The binder covered a patch of a rhodanese-like protein from the Bacteroidota/Chlorobiota group, made up of one helical face and the loops beside it. The binder was a 125-residue nanobody, numbered here sequentially rather than by an antibody scheme. All structures and effects on binding were computed from a model of the interface, not measured.

Target: MDITEIRTPKRSKNHMIPNKIGTEPDLVEVDTTWCSIQPMQVAQGVLTVGELEVHHHQKKDLPVIDVRKPDTTGAVSISGSKYIPYDELVERMDELDENNPTIFFCNGPQCPQSSIAIKNLLSAGYPANKILYYRGGMHDWITLGLPVQGSLQGK

Starting nanobody: QVQLVESGGGSVQAGGSLRLSCAASGKTSLIYVMGWFRQAPGKEREGVAALDTINGRTYYADSVKGRFTVSLDNAKNTVYLQMNSLKPEDTALYYCAAKTPDSGSYDPFEGYQYWGQGTQVTVSA

The two are predicted to dock like this:
Amino acid sequence: MDITEIRTPKRSKNHMIPNKIGTEPDLVEVDTTWCSIQPMQVAQGVLTVGELEVHHHQKKDLPVIDVRKPDTTGAVSISGSKYIPYDELVERMDELDENNPTIFFCNGPQCPQSSIAIKNLLSAGYPANKILYYRGGMHDWITLGLPVQGSLQGK
Amino acid sequence: QVQLVESGGGSVQAGGSLRLSCAASGKTSLIYVMGWFRQAPGKEREGVAALDTINGRTYYADSVKGRFTVSLDNAKNTVYLQMNSLKPEDTALYYCAAKTPDSGSYDPFEGYQYWGQGTQVTVSA
Repeated sequence: MDITEIRTPKRSKNHMIPNKIGTEPDLVEVDTTWCSIQPMQVAQGVLTVGELEVHHHQKKDLPVIDVRKPDTTGAVSISGSKYIPYDELVERMDELDENNPTIFFCNGPQCPQSSIAIKNLLSAGYPANKILYYRGGMHDWITLGLPVQGSLQGK
Repeated sequence: QVQLVESGGGSVQAGGSLRLSCAASGKTSLIYVMGWFRQAPGKEREGVAALDTINGRTYYADSVKGRFTVSLDNAKNTVYLQMNSLKPEDTALYYCAAKTPDSGSYDPFEGYQYWGQGTQVTVSA
């Protein structure tokens, strides 16, 4: 690629997460039409974390939970994460470890699934200081080229 | 799994006010946006106002900005639409709607899964 060329970002509607561009393998296509963005802090006492904290969390073998539904939002997730859908999470609280912090994420700042899941866990009595919110989600993870499980696909 | 019941519709002269209510019941803990839509005779249903239940942000159609206000009473699971300075072109059947994250759309006026039966608003000149 000529360093003097201006790259025009590719945009489309309703990409839940970034997609590959077949003719430009080093770039991804993102949806810029999203209007609703989750708050930086979902609830009092719940810390918001970034990609570095997720990486360090995984190096300690601590859990990272994808609250998306794998059959409706894509078969690609953060490498090593476990799926527990946001609408099943309270019913499946026995699968969580309250003695250690757990990271929860979804598609990114546009996605309400983690926010809903976290608020419902808190209402059910789960300790706020054991919840870490990875707000960047799949959007930021994929855009940074970090390790995923499954395959990144276009439509 | 979510039921919505609207109330508060009626007839009013132009320049008047009405307040619509929508009570939500069932699995309301999964709702993240509540919205108001309207459909005039011979027209497509259009979004009027929406409220994000997580962060409290509100969204309005350009035609109603400054005149309509959407609000939520969490304790009652009830969303309201305060309609001021009403015009004859506001005449329509008004629907309450709710959306969960299963929607597949992050647009505040798309992807609603649950709908009320509607309440009529008539504004006479």

The first mutant carried Y32W in CDR1, where the binder's Tyr32 had rested against the target's Pro112 and Ile116. In this model, the swap appeared to leave the nanobody better at binding, and it became the working design. Trp32 kept only Pro112, and a few contacts elsewhere lapsed. A broader ring may suit the proline, but the contacts did not explain the gain.

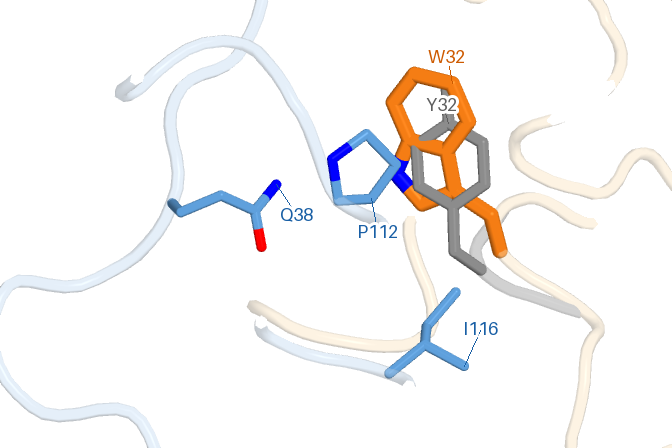
Y32W near the target's Gln38, Pro112 and Ile116, with the old side chain gray, the new one orange and target residues blue. Each close-up shows one of several predicted models, with close polar atoms joined by dashes; a bond that most other predictions lack is treated as absent in the text.

S29N altered a CDR1 serine whose backbone hydrogen-bonded to the target's Asn120. It rendered the binder neither more nor less potent in the prediction, so Ser29 stayed. Asparagine retained the bond and added some packing on Asn120, consistent with a main-chain bond needing no particular side chain.

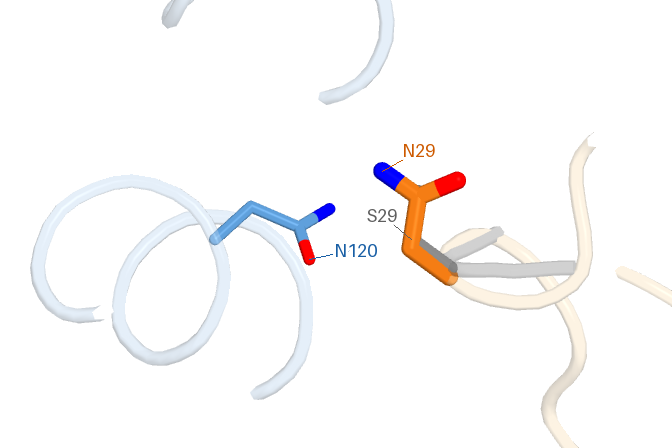
S29N beside the target's Asn120.

K27V replaced a CDR1 lysine that had no lasting contact with the target. The expected effect on affinity was detrimental, and Lys27 was retained. Valine made no steady contact either, although the binder's Asp102 regained a backbone hydrogen bond to the target's Tyr86. The contacts left this loss unexplained.

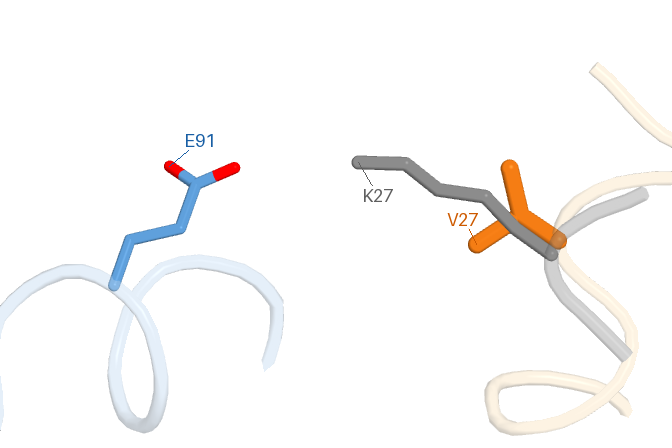
K27V with the target's Glu91.

L30R put a positive charge in CDR1 where leucine had lain against the target's Tyr86 and Asp87. Predicted binding deteriorated sharply versus the working design, which kept Leu30. Arginine formed a salt bridge with Asp87 but left Tyr86 and approached the target's Lys69, while several hydrogen bonds elsewhere disappeared. Repulsion and lost packing probably outweighed the new charge pair.

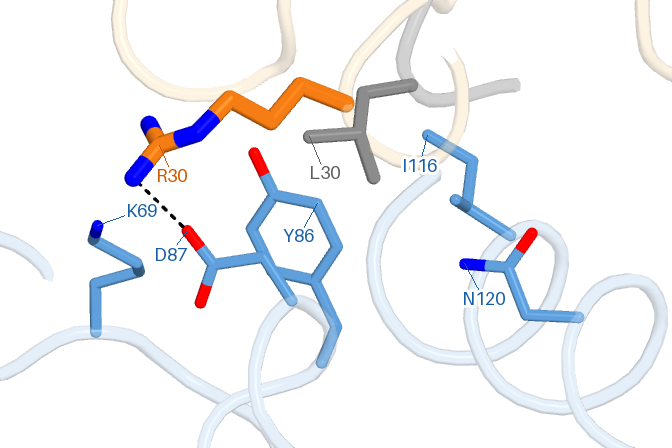
L30R among the target's Lys69, Tyr86, Asp87, Ile116 and Asn120.

D52S shortened a CDR2 aspartate that hydrogen-bonded to the target's Ser36. It was likely to be highly detrimental to binding relative to the working design, and was dropped. Serine made no steady contact, and the binder's Asn55 and Tyr106 lost their hydrogen bonds to the target's Ile37 and Asn107. Asp52 may have helped position the surrounding loops.

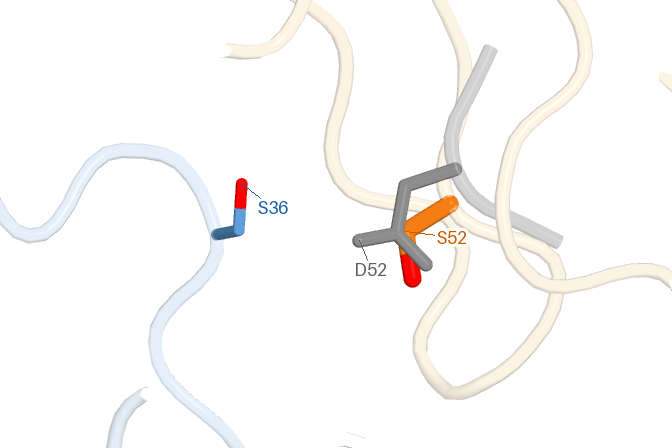
D52S beside the target's Ser36.

P101E changed a CDR3 proline nestled among the target's Tyr86, Pro112, Gln113 and Ile116. In this model, the mutant appeared far worse at binding, and Pro101 stayed. The nanobody could no longer be placed reliably on the target. A flexible, charged side chain was presumably a poor substitute for a rigid ring in this largely nonpolar niche.

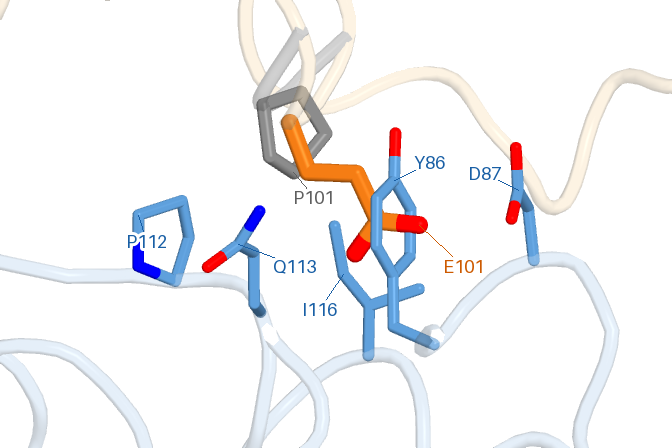
P101E laid onto the earlier design's pose, among the target's Tyr86, Asp87, Pro112, Gln113 and Ile116.

D102N neutralized a CDR3 aspartate that formed a salt bridge with the target's Lys69, packed and hydrogen-bonded with Tyr86, and sat near the like-charged Asp87. The swap rendered the binder less potent by prediction and was discarded. Asparagine still touched Lys69 and bonded to Tyr86, suggesting that the salt bridge had been worth more than relief from Asp87.

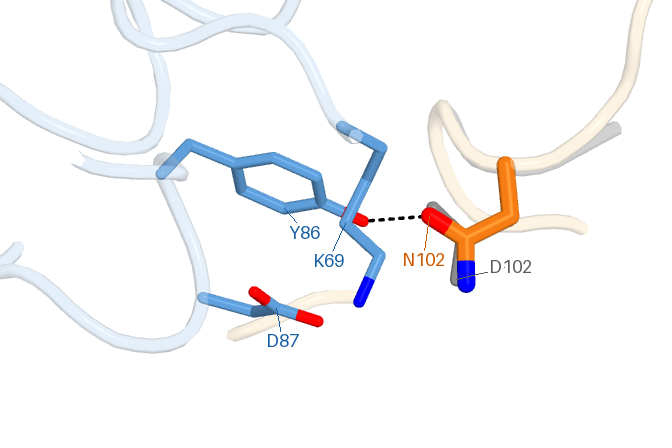
D102N with the target's Lys69, Tyr86 and Asp87.

W32I exchanged the tryptophan lying on the target's Pro112 for a branched aliphatic residue. The computed effect on affinity was severely detrimental, so Trp32 remained. The model found no dependable binding arrangement. Since tyrosine and tryptophan had both supported one, the position seemed to need an aromatic ring rather than hydrophobicity alone.

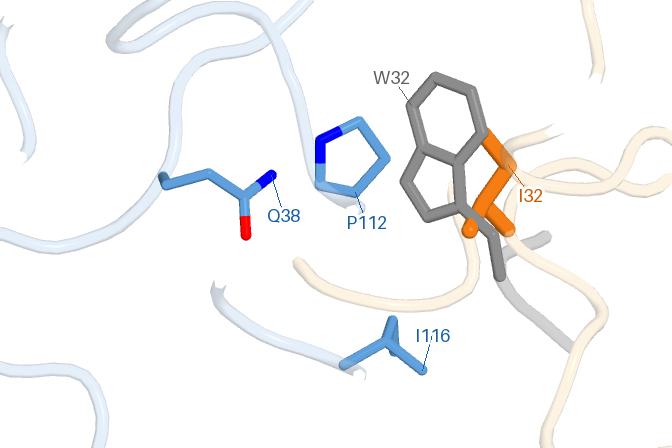
W32I near the target's Gln38, Pro112 and Ile116.

S29L revisited the serine whose backbone bonded to the target's Asn120. Modelled binding declined versus the working design, and the swap was set aside. Leucine only grazed Ile116 and Asn120, and the backbone bond was gone. With asparagine tolerated, a compact polar residue seemed better able to hold the main chain in place.

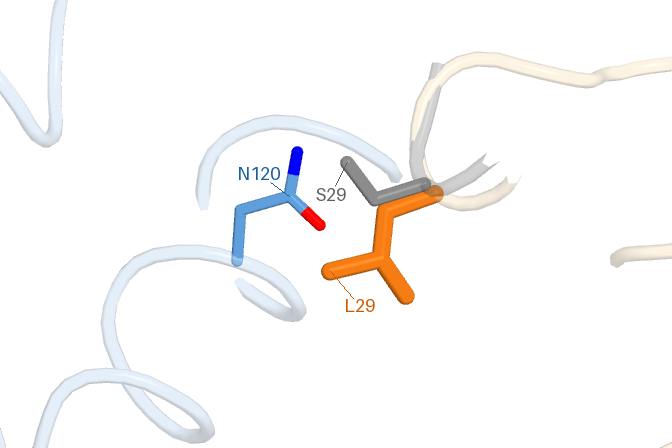
S29L beside the target's Asn120.

I54L reshaped a CDR2 residue that packed against Pro112, Ser115 and Ile116 on the target's helix. It was likely neutral for binding, and Ile54 stayed. Leucine kept Pro112 and Ile116 and traded Ser115 for packing and a backbone hydrogen bond with Lys119. Either isomer apparently covered this surface adequately.

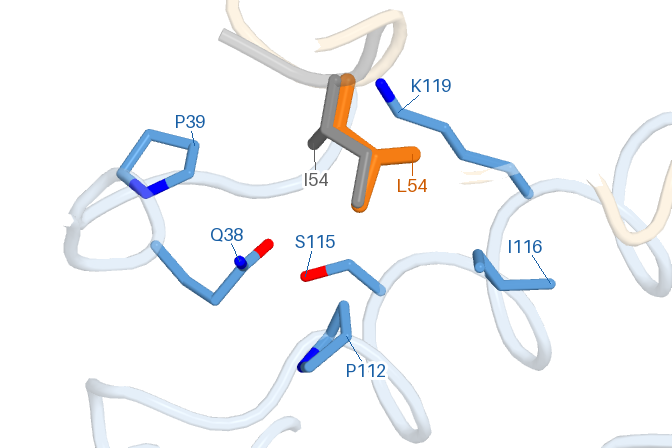
I54L among the target's Gln38, Pro39, Pro112, Ser115, Ile116 and Lys119.

Y59F removed the hydroxyl from a CDR2 tyrosine that just brushed the target's Cys35 and Ser36. In this model, it appeared to leave binding no better or worse, and was not adopted. Phenylalanine settled against Cys35, but neither that contact nor the hydroxyl seemed to matter much.

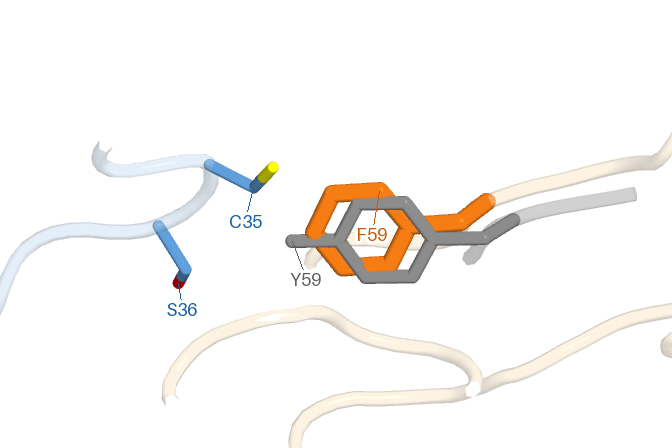
Y59F beside the target's Cys35 and Ser36.

Y106D replaced a CDR3 tyrosine that packed against the target's Met16, Gln110 and Cys111 and hydrogen-bonded to Asn107. It rendered the binder more potent in the prediction and joined Y32W in the working design. Aspartate lay against the target's Asn14, Trp34 and Cys35, hydrogen-bonding to Asn14 and the backbone of Cys35 and Ser36. A carboxylate is well suited to backbone NH groups, which may explain the gain. The binder's Asp52 and Asn55 lost their hydrogen bonds to the target, so those were evidently dispensable here.

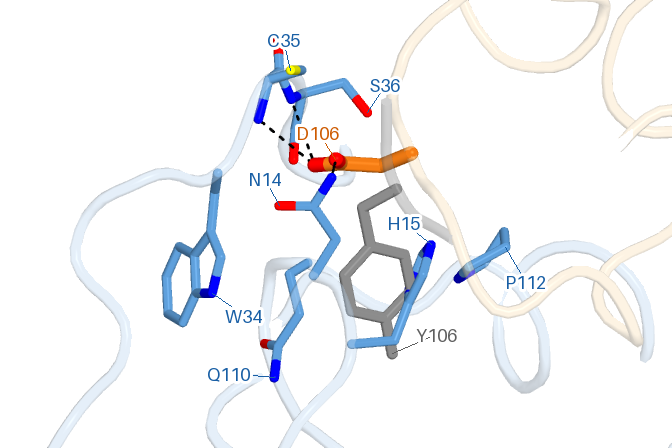
Y106D among the target's Asn14, His15, Trp34, Cys35, Ser36, Gln110 and Pro112.

D106K reversed the charge of the aspartate now bonded to the target's Asn14, Cys35 and Ser36. The expected effect on affinity was strongly detrimental, and Asp106 was kept. Lysine found a salt bridge with the target's Asp31 and packed on Trp34 and Gln110, but lost those hydrogen bonds, probably because its charged amine cannot accept them.

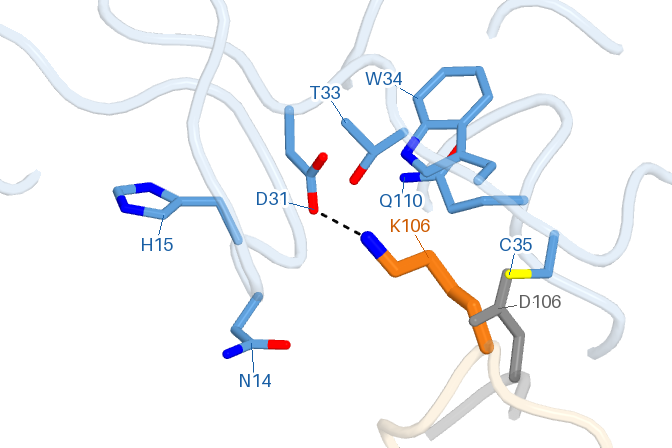
D106K among the target's Asn14, His15, Asp31, Thr33, Trp34, Cys35 and Gln110.

D106E lengthened that same aspartate, with its bonds to Asn14 and the Cys35–Ser36 backbone, by one carbon. Predicted binding held steady, leaving the working design unchanged. Glutamate lost Asn14 but preserved the bonds to the backbone, pointing to that stretch as the more important partner.

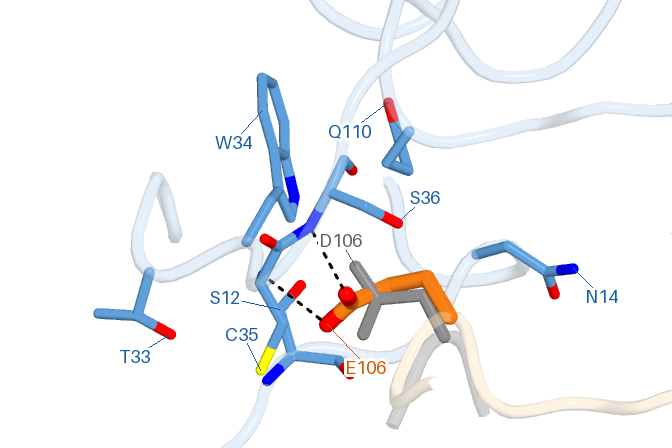
D106E among the target's Ser12, Asn14, Thr33, Trp34, Cys35, Ser36 and Gln110.

S105D added a negative charge to CDR3 where serine had only skimmed the target's Asn14 and His15. It was likely beneficial for binding relative to the working design, and was carried forward. Asp105 itself scarcely reached Asn14, but the binder's Asp107 now packed against the target's Arg11, while Asp102 lost its packing on Tyr86. The benefit may have been indirect, through loop positioning or attraction to this basic segment.

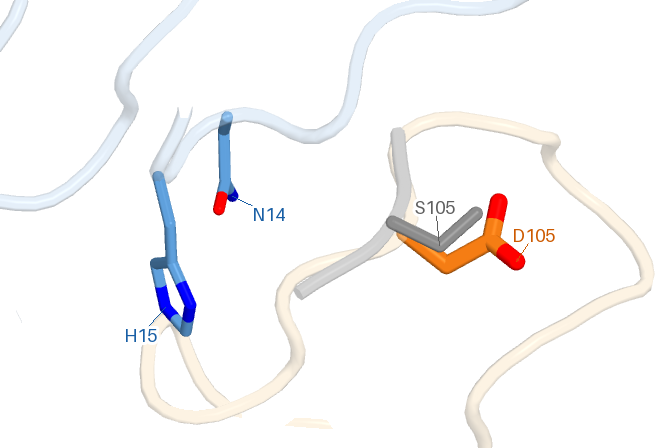
S105D near the target's Asn14 and His15.

The best design overall combined Y32W, S105D and Y106D. Its interface was modelled with confidence, and it was predicted to bind far better than the starting nanobody.

Final nanobody: QVQLVESGGGSVQAGGSLRLSCAASGKTSLIWVMGWFRQAPGKEREGVAALDTINGRTYYADSVKGRFTVSLDNAKNTVYLQMNSLKPEDTALYYCAAKTPDSGDDDPFEGYQYWGQGTQVTVSA

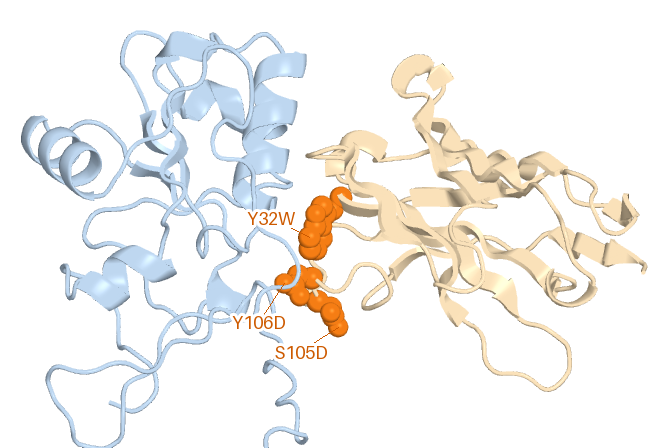
The final complex, with the target pale blue, the binder pale orange and side chains that differ from the start as orange spheres.

The predictions favored a nonpolar core flanked by acidic CDR3 residues. In the core, the binder did best with tryptophan at 32 against the target's Pro112, proline at 101 between Tyr86 and the helix, leucine at 30 against Tyr86, and isoleucine or leucine at 54 over Pro112 and Ile116. Around it, the model preferred aspartate at 102 for the target's Lys69, either acid at 106 for the Cys35–Ser36 backbone, and aspartate at 105. The binder's Asp107 also paired with the target's Arg11 in the final model, though that position was never varied. Serine or asparagine suited position 29, and either tyrosine or phenylalanine served at 59.

The predictions argued against isoleucine at 32, glutamate at 101, leucine at 29 and neutralizing Asp102. They also disfavored valine at 27 and serine at 52, although the original residues there made no steady target contact in the final model. Positive charges at 30 and 106 fared particularly badly, even though each found a salt bridge.